# Changing a nanobody against Fusobacterium EIIBCA-Man

The target was EIIBCA-Man from Fusobacterium.

Target sequence: MLEYFNSKLITYIDGRHTKAEVLKILVDLIGKNSDILKDEKHFYESIMAREELGSTGIGQGIAIPHTRSEQLDKIVVAVGLLENRINFNAPDGEDAKLIVLVGAPKGKNREYLSLVSDLTRTFRDKKFRESIICASNYQELLGSLAELK

Starting nanobody, numbered sequentially along the chain: EVQLVESGGGLVQPGGSLRLSCAASGFTFSSYSMSWVRQAPGKGLEWIGRILKSGITYYNPSLKSLVTISRDNSKNTLYLQMNSLRAEDTATYYCAKNQFTVTPDGTITLTPAYWGQGTTVTVSS

Backbone model:
């Protein structure tokens, strides 16, 4: 699972933001640090459209906004840890602090579903989740994510 | 300066148990994952297991039933409990501080990076 993460696509987001702003920051991060997005604006609109169909908060401070896109040739993951939590309509009512944005090509359904399942299972482990969420800067976030596997 | 000092090694009979300790200093112990590694005489290094800063443990499958790794962050100490020891468990046992590294392409890896001097365990009938 660590193979899906790249330090250039991981960020600590300080300050107060809306959901739309956070998702824009993460999409911009992908666009600035890779050539994977053929059309960044379209990809952002796809993420937002998917989120509007049903928010992707999974509980315990975690959201996994995601989309299937023709703008991608491979799975991409971007990670944001928020200083200030935001609402992703999680089933437990807890606002999200860790945002794991996933984009997948339309032709890679099995790999995509496996990744989302693995992410969900991994972040439901209380000890692991708390080590990530309690990070207070980029280096601490990287150190916690480096423990994936 | 990172310092890792293993202790608790010695002579033990087959079937016996032993607990090794590793005293850590020179870094924030609670912020790093740690490993145990051993080297039998004339053999290469064998990874025993890893304990994450969260307390989650991973073990070499061939040793999983014989070992337990724990940590006490308040004492800056890493432990290796070994049970049902066999002659083939005779080795020098090292603790190591893991460190993440980032390659120029942004790949993240976690590897043992700083090592102690080791403590020798001899299992002898």
């Amino acid at each position: 699972m660590l193979e899906y993460f790249n330090s250039k696509l991981i960020t600590y987001i300080d300050g107060r933001h809306t959901k739309a702003e956070v998702l824009k920051i993460l999409v911009d991060l992908i666009g600035k640090n890779s050539d994977i997005l053929k059309d960044e604006k379209h990809f952002y609109e796809s993420i937002m459209a998917r989120e509007e169909l049903g928010s992707t908060g999974i509980g315990q401070g975690i959201a996994i906004p995601h989309t299937r896109s023709e703008q991608l040739d491979k799975i991409v993951v971007a990670v944001g840890l928020l200083e200030n939590r935001i609402n992703f309509n999680a089933p437990d009512g807890e606002d999200a602090k860790l945002i794991v944005l996933v984009g997948a090509p339309k032709g890679k359904n099995r790999e995509y579903l496996s990744l989302v399942s693995d992410l969900t299972r991994t972040f439901r482990d209380k000890k692991f989740r708390e080590s990530i969420i309690c990070a207070s800067n980029y280096q601490e976030l990287l150190g916690s994510l480096a423990e994936l596997k | 300066e990172v310092q890792l000092v293993e202790s608790g090694g010695g002579l033990v009979q087959p079937g016996g148990s032993l607990r090794l300790s590793c005293a850590a200093s020179g870094f924030t112990f609670s912020s790093y994952s740690m490993s145990w590694v051993r080297q039998a005489p004339g053999k290469g290094l064998e990874w025993i297991g890893r304990i994450l800063k969260s307390g989650i443990t991973y073990y070499n499958p061939s040793l999983k039933s014989l070992v337990t790794i724990s940590r006490d962050n308040s004492k800056n100490t890493l432990y290796l409990q070994m049970n049902s020891l066999r002659a083939e468990d005779t080795a020098t046992y090292y603790c190591a501080k893991n460190q993440f590294t980032v390659t120029p392409d942004g790949t993240i890896t976690l590897t043992p990076a700083y090592w102690g001097q080791g403590t020798t365990v001899t299992v002898s009938s």

All structures and effects on binding below are a prediction model's plausible guesses, not measurements.

## Step 1: Y32S and L52A

Changing the binder by Y32S in CDR1 and L52A in CDR2 improved the modelled interface. Position 32 made no lasting contact either way, and A52 rested against target E147 as leucine had. The gains came nearby: binder S33 hydrogen-bonded to E147, and R50 formed a salt bridge with it and bonded to its backbone, although K53 stopped packing there. Smaller side chains may have let the glutamate settle in. This variant became the parent sequence.

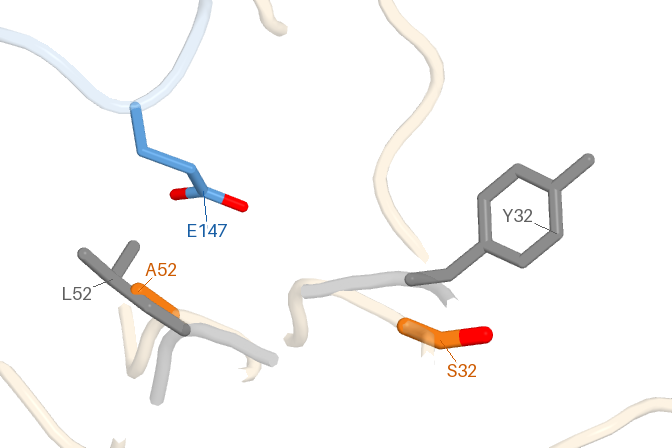
L52A and Y32S near target E147, with old side chains gray, new ones orange and target residues blue. Only one of the repeated predictions is pictured each time, with dashes for its possible hydrogen bonds; the discussion ignores those that don't recur across predictions.

## Step 2: Y58D and G106V

The predicted effect of Y58D in CDR2 with G106V in CDR3 was strongly negative, leaving no reliable binding pose. Y58 had bonded to the backbone of target E147 and leaned on K149, while G106 had paired backbone to backbone with target S7. Either losing the ring or crowding that close backbone approach could have been responsible.

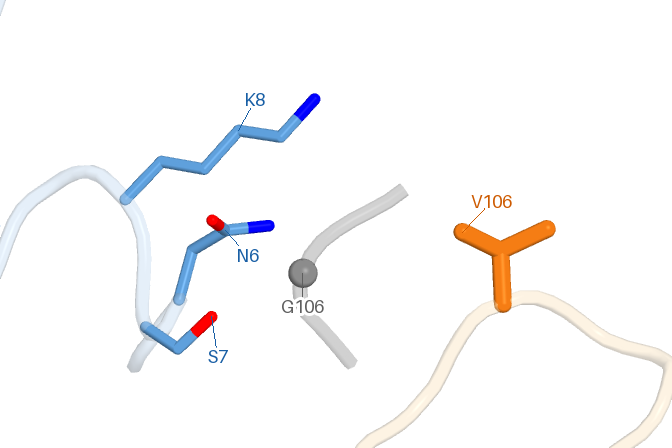
G106V overlaid on the parent's pose, beside target N6, S7 and K8.

## Step 3: A52D

A52D left the modelled interface essentially unchanged. Aspartate kept alanine's contact with target E147 but brought two negative charges together, and the contacts did not explain why this was tolerated. The parent sequence kept alanine.

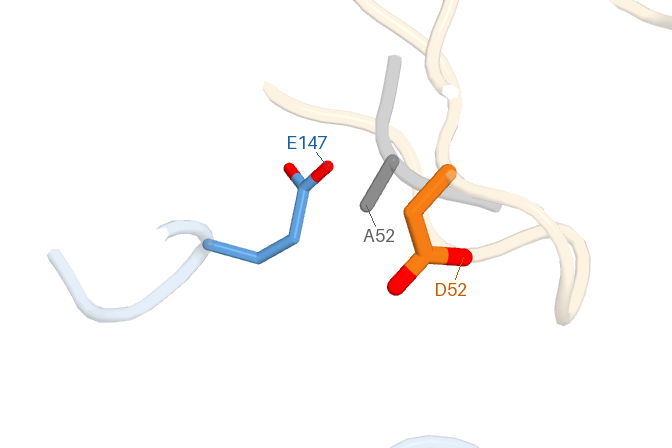
A52D beside target E147.

## Step 4: A52Q and I108V

With A52Q and the CDR3 change I108V, the modelled interface deteriorated sharply, and no dependable pose emerged. Glutamine may have been too long for the space beside target E147, while valine shortened a side chain that had rested on target S7 and A146. Their effects could not be separated.

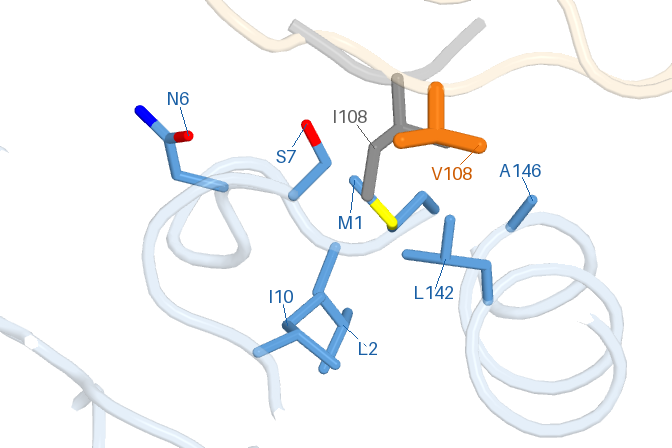
I108V among target L2, N6, S7, L142 and A146.

## Step 5: F100Y and L110I

Two CDR3 changes, F100Y and L110I, had a negative predicted effect. Tyrosine preserved the ring's contacts with target L142, G143 and A146 and added hydrogen bonds to Q139, and binder I108 reached L142. However, I110 only grazed target A146 and E147, where leucine had packed against E147. Looser packing, or the cost of taking a hydroxyl out of water, may have outweighed the new bonds.

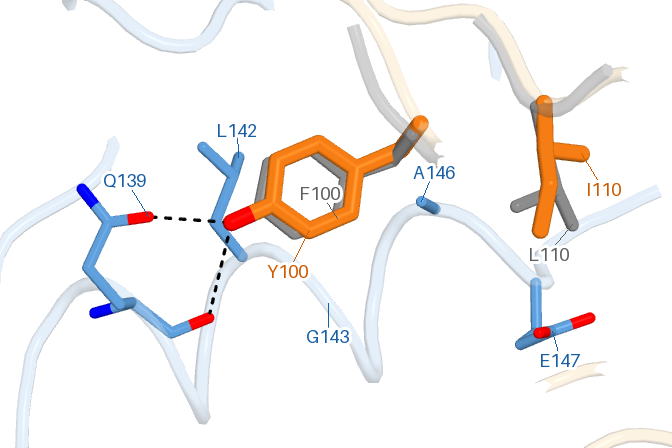
F100Y and L110I with target Q139, L142, G143, A146 and E147.

## Step 6: K53R and L110N

K53R in CDR2 together with L110N had a neutral predicted effect. Arginine retained lysine's positive charge and hydrogen bond to target S144, and also lay against G143 and E147. N110 moved from target E147 to A146, touching it and bonding to its backbone. Binder R50 gained a bond to the backbone of target L148, and binder I108 reached target L142. The added contacts brought no net benefit, and neither change was kept.

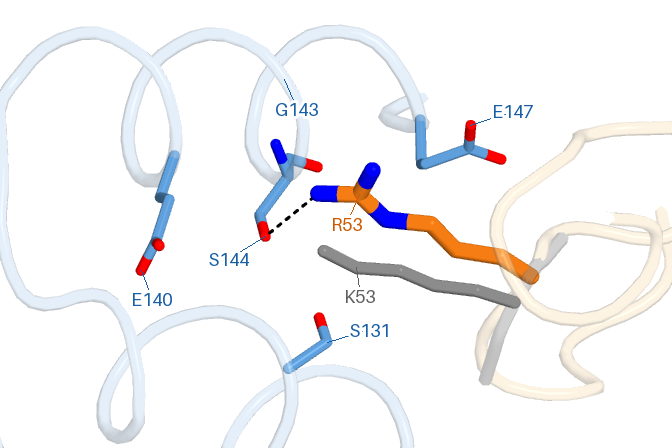
K53R near target G143, S144 and E147.

## Step 7: S33L and L110N

When L110N was paired with S33L in CDR1, the modelled interface improved. N110 again bonded to the backbone of target A146, whereas L33 gave up serine's hydrogen bond and merely brushed target E147. That glutamate also lost its salt bridge to binder R50 and its backbone bond to binder Y58.

In exchange, binder R50, K53 and I108 packed against target K149, E147 and L142, respectively. A closer overall fit may have been worth more than polar bonds that compete with water. Both changes entered the parent sequence.

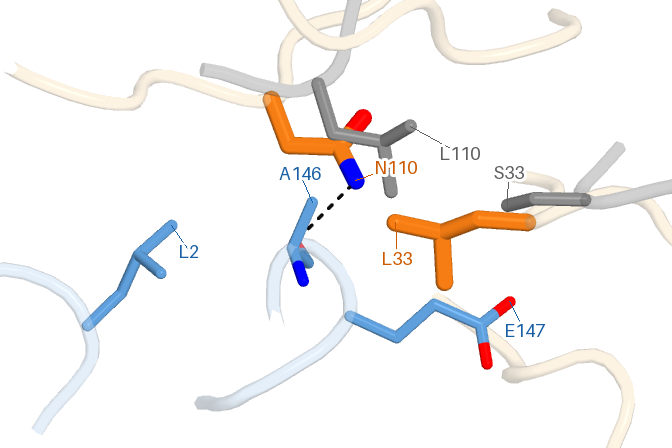
L110N and S33L with target L2, A146 and E147.

## Step 8: R50W and N110Y

R50W in CDR2 and N110Y made the modelled interface deteriorate severely, and the binder could no longer be placed with confidence. R50 and N110 had bonded to the target backbone at E147 and A146, and R50 had also touched target K149. Bulky aromatics probably could not reproduce that geometry.

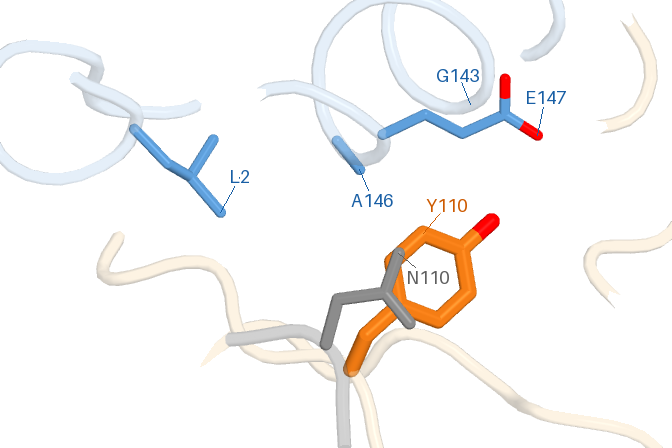
N110Y near target L2, G143, A146 and E147.

## Step 9: T109S

The predicted effect of T109S in CDR3 was negligible. Both residues only skimmed target L2, so threonine's extra methyl group apparently mattered little. The change was not kept.

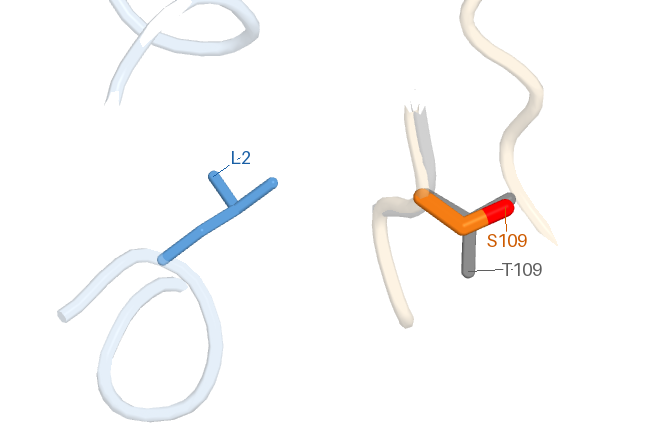
T109S beside target L2.

## Step 10: A52F

A52F had a large negative predicted effect. Phenylalanine still contacted target E147, but binder R50 lost both its bond to that residue's backbone and its packing against target K149. The ring probably needed more room than the site offered and disturbed its neighbour.

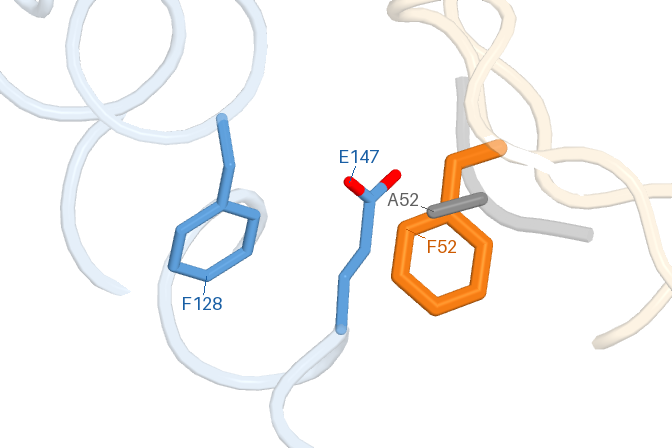
A52F with target F128 and E147.

## Step 11: S32N and K53N

The modelled interface deteriorated greatly with S32N and K53N. Position 32 lost a faint contact with target E147. Lysine had bonded to target S144 and held E147 through packing and a backbone hydrogen bond, whereas N53 offered only a bond to E147. The shorter, uncharged residue at 53 seemed the likelier cause, though it was not tested alone.

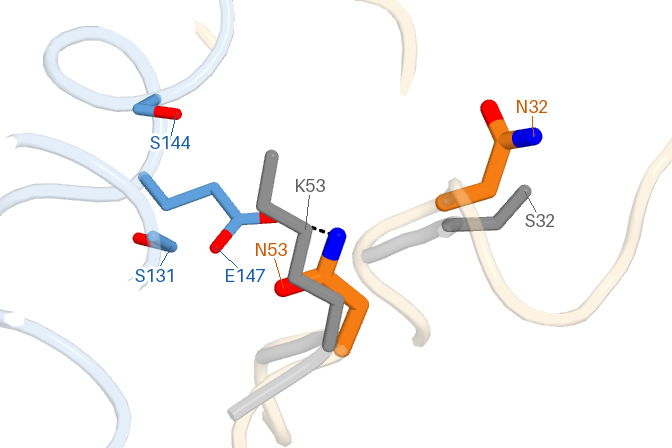
K53N and S32N with target S131, S144 and E147.

## Step 12: K53Y

For K53Y alone, the predicted effect was strongly negative. Tyrosine bonded to target S131 and lay against S131 and E147, but lysine's hydrogen bonds to S144 and E147 vanished, and binder R50 came away from target K149. The new bond apparently could not replace the old ones or the positive charge.

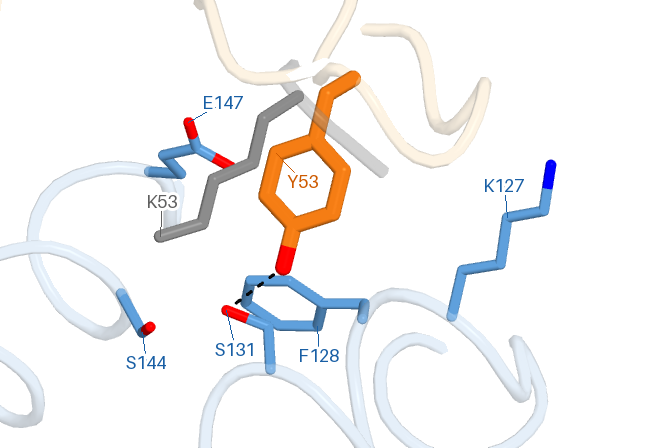
K53Y among target K127, F128, S131, S144 and E147.

## Step 13: L33Y and S54D

Combining L33Y with S54D in CDR2 caused a steep deterioration of the modelled interface, with no trustworthy pose. S54 had rested on target K127, so aspartate could in principle have formed a salt bridge. Tyrosine may have crowded target E147, which leucine had only brushed, but neither change could be singled out.

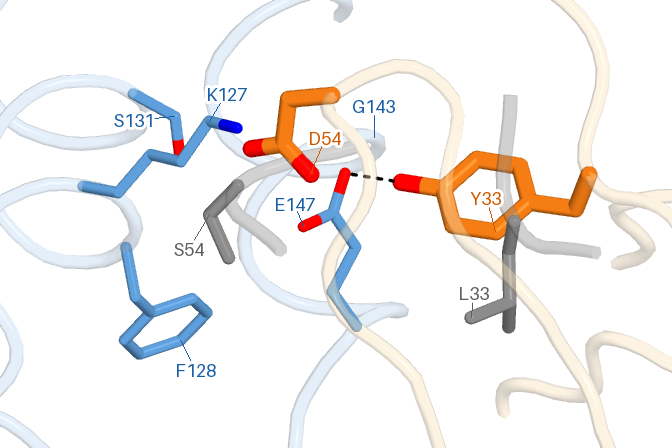
S54D and L33Y near target K127, F128 and E147.

## Step 14: F100H and I108V

F100H with I108V gave a negative predicted effect. Histidine kept target A146 but lost L142 and G143, while valine kept target L2, S7 and A146 but also fell short of L142. Binder R50 lost target K149 as well. The smaller side chains, one of them more polar, probably covered this hydrophobic patch less well.

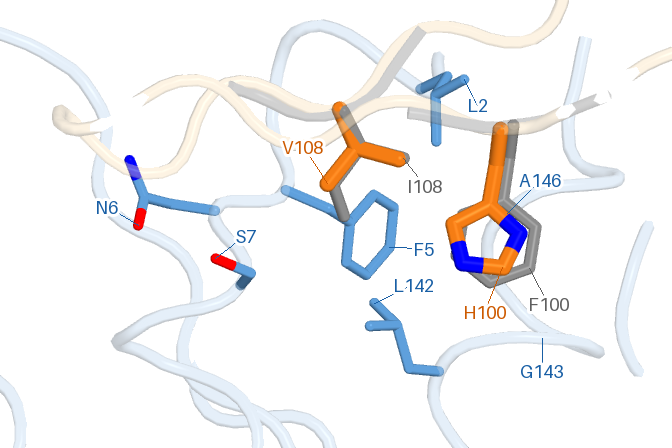
I108V and F100H with target L2, S7, L142, G143 and A146.

## Step 15: I56L

After I56L in CDR2, the modelled interface improved. Leucine lay against target D125 and F128 just as isoleucine had, so the contacts did not explain the gain. Moving the branch point outward may have suited the aromatic ring better. L56 joined the parent sequence.

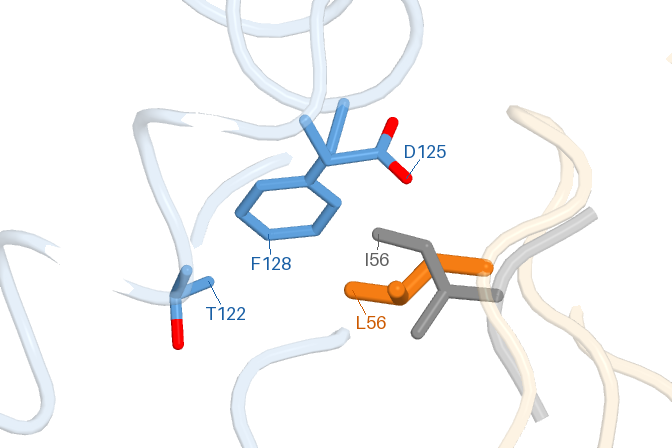
I56L with target T122, D125 and F128.

## Step 16: K53E

K53E produced a heavily negative predicted effect, and no credible pose remained. Lysine had bonded to and packed against target S144 and E147. Glutamate's side chain could not donate hydrogen bonds and was probably repelled by E147.

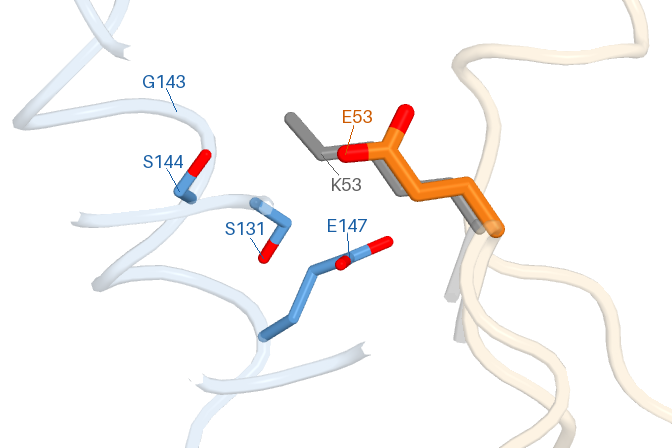
K53E overlaid on the parent's pose, near target S131, G143, S144 and E147.

## Step 17: A52N

With A52N, the modelled interface deteriorated. Asparagine only grazed target F128 and E147, where alanine had packed against E147. Binder K53 lost its backbone hydrogen bond with E147, and binder L56 left target D125. Size alone could not explain this, since the similarly sized aspartate had been tolerated in an earlier parent sequence.

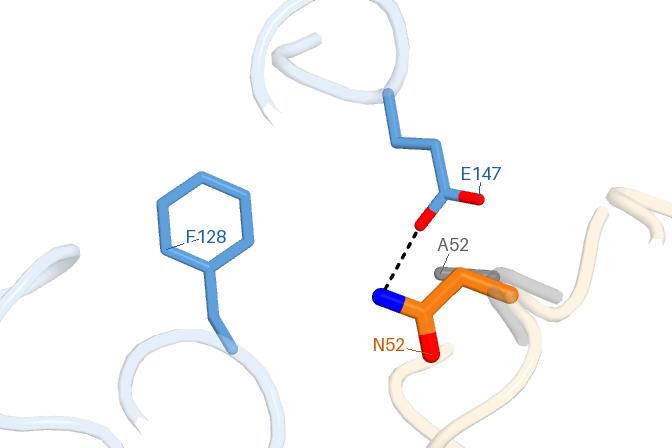
A52N with target F128 and E147.

## The resulting design and what the target favored

The best design was the parent sequence from step 15, carrying Y32S, S33L, L52A, I56L and L110N. Its modelled interface was confidently predicted and greatly improved over the start.

Final sequence: EVQLVESGGGLVQPGGSLRLSCAASGFTFSSSLMSWVRQAPGKGLEWIGRIAKSGLTYYNPSLKSLVTISRDNSKNTLYLQMNSLRAEDTATYYCAKNQFTVTPDGTITNTPAYWGQGTTVTVSS

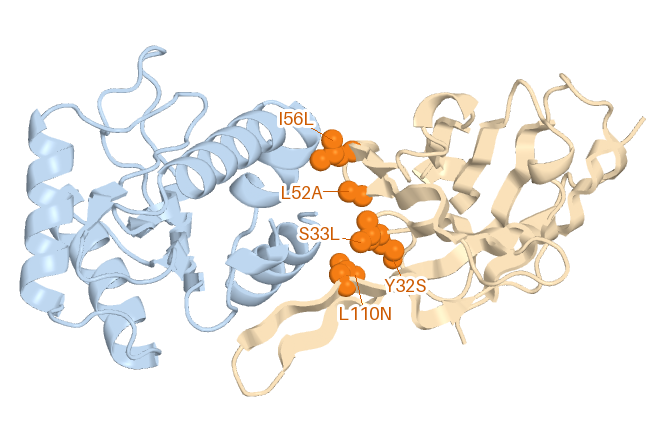
The whole final complex, with the target pale blue, the binder pale orange and side chains that differ from the start as orange spheres.

The predictions favored a binder that surrounded target E147. Binder L33 and a small A52 packed against it, R50 and N110 hydrogen-bonded to the target backbone at E147 and A146, and a long, positive side chain at 53 reached target S144. Lysine served there, and arginine was tolerated in one paired change.

Around this centre, they favored hydrophobic packing: binder F100 and I108 over target L142 and A146, leucine at 56 against target F128, and Y58 along target K149. Binder residues 104 to 106, ending in glycine, held target N6 to K8 through backbone hydrogen bonds.

The predictions argued against phenylalanine or asparagine at binder position 52, and against aromatic or acidic residues at 53. Less certainly, because those changes came in pairs, they discouraged aromatics at 33, 50 and 110, smaller residues at 100 and 108, and replacing Y58 or G106.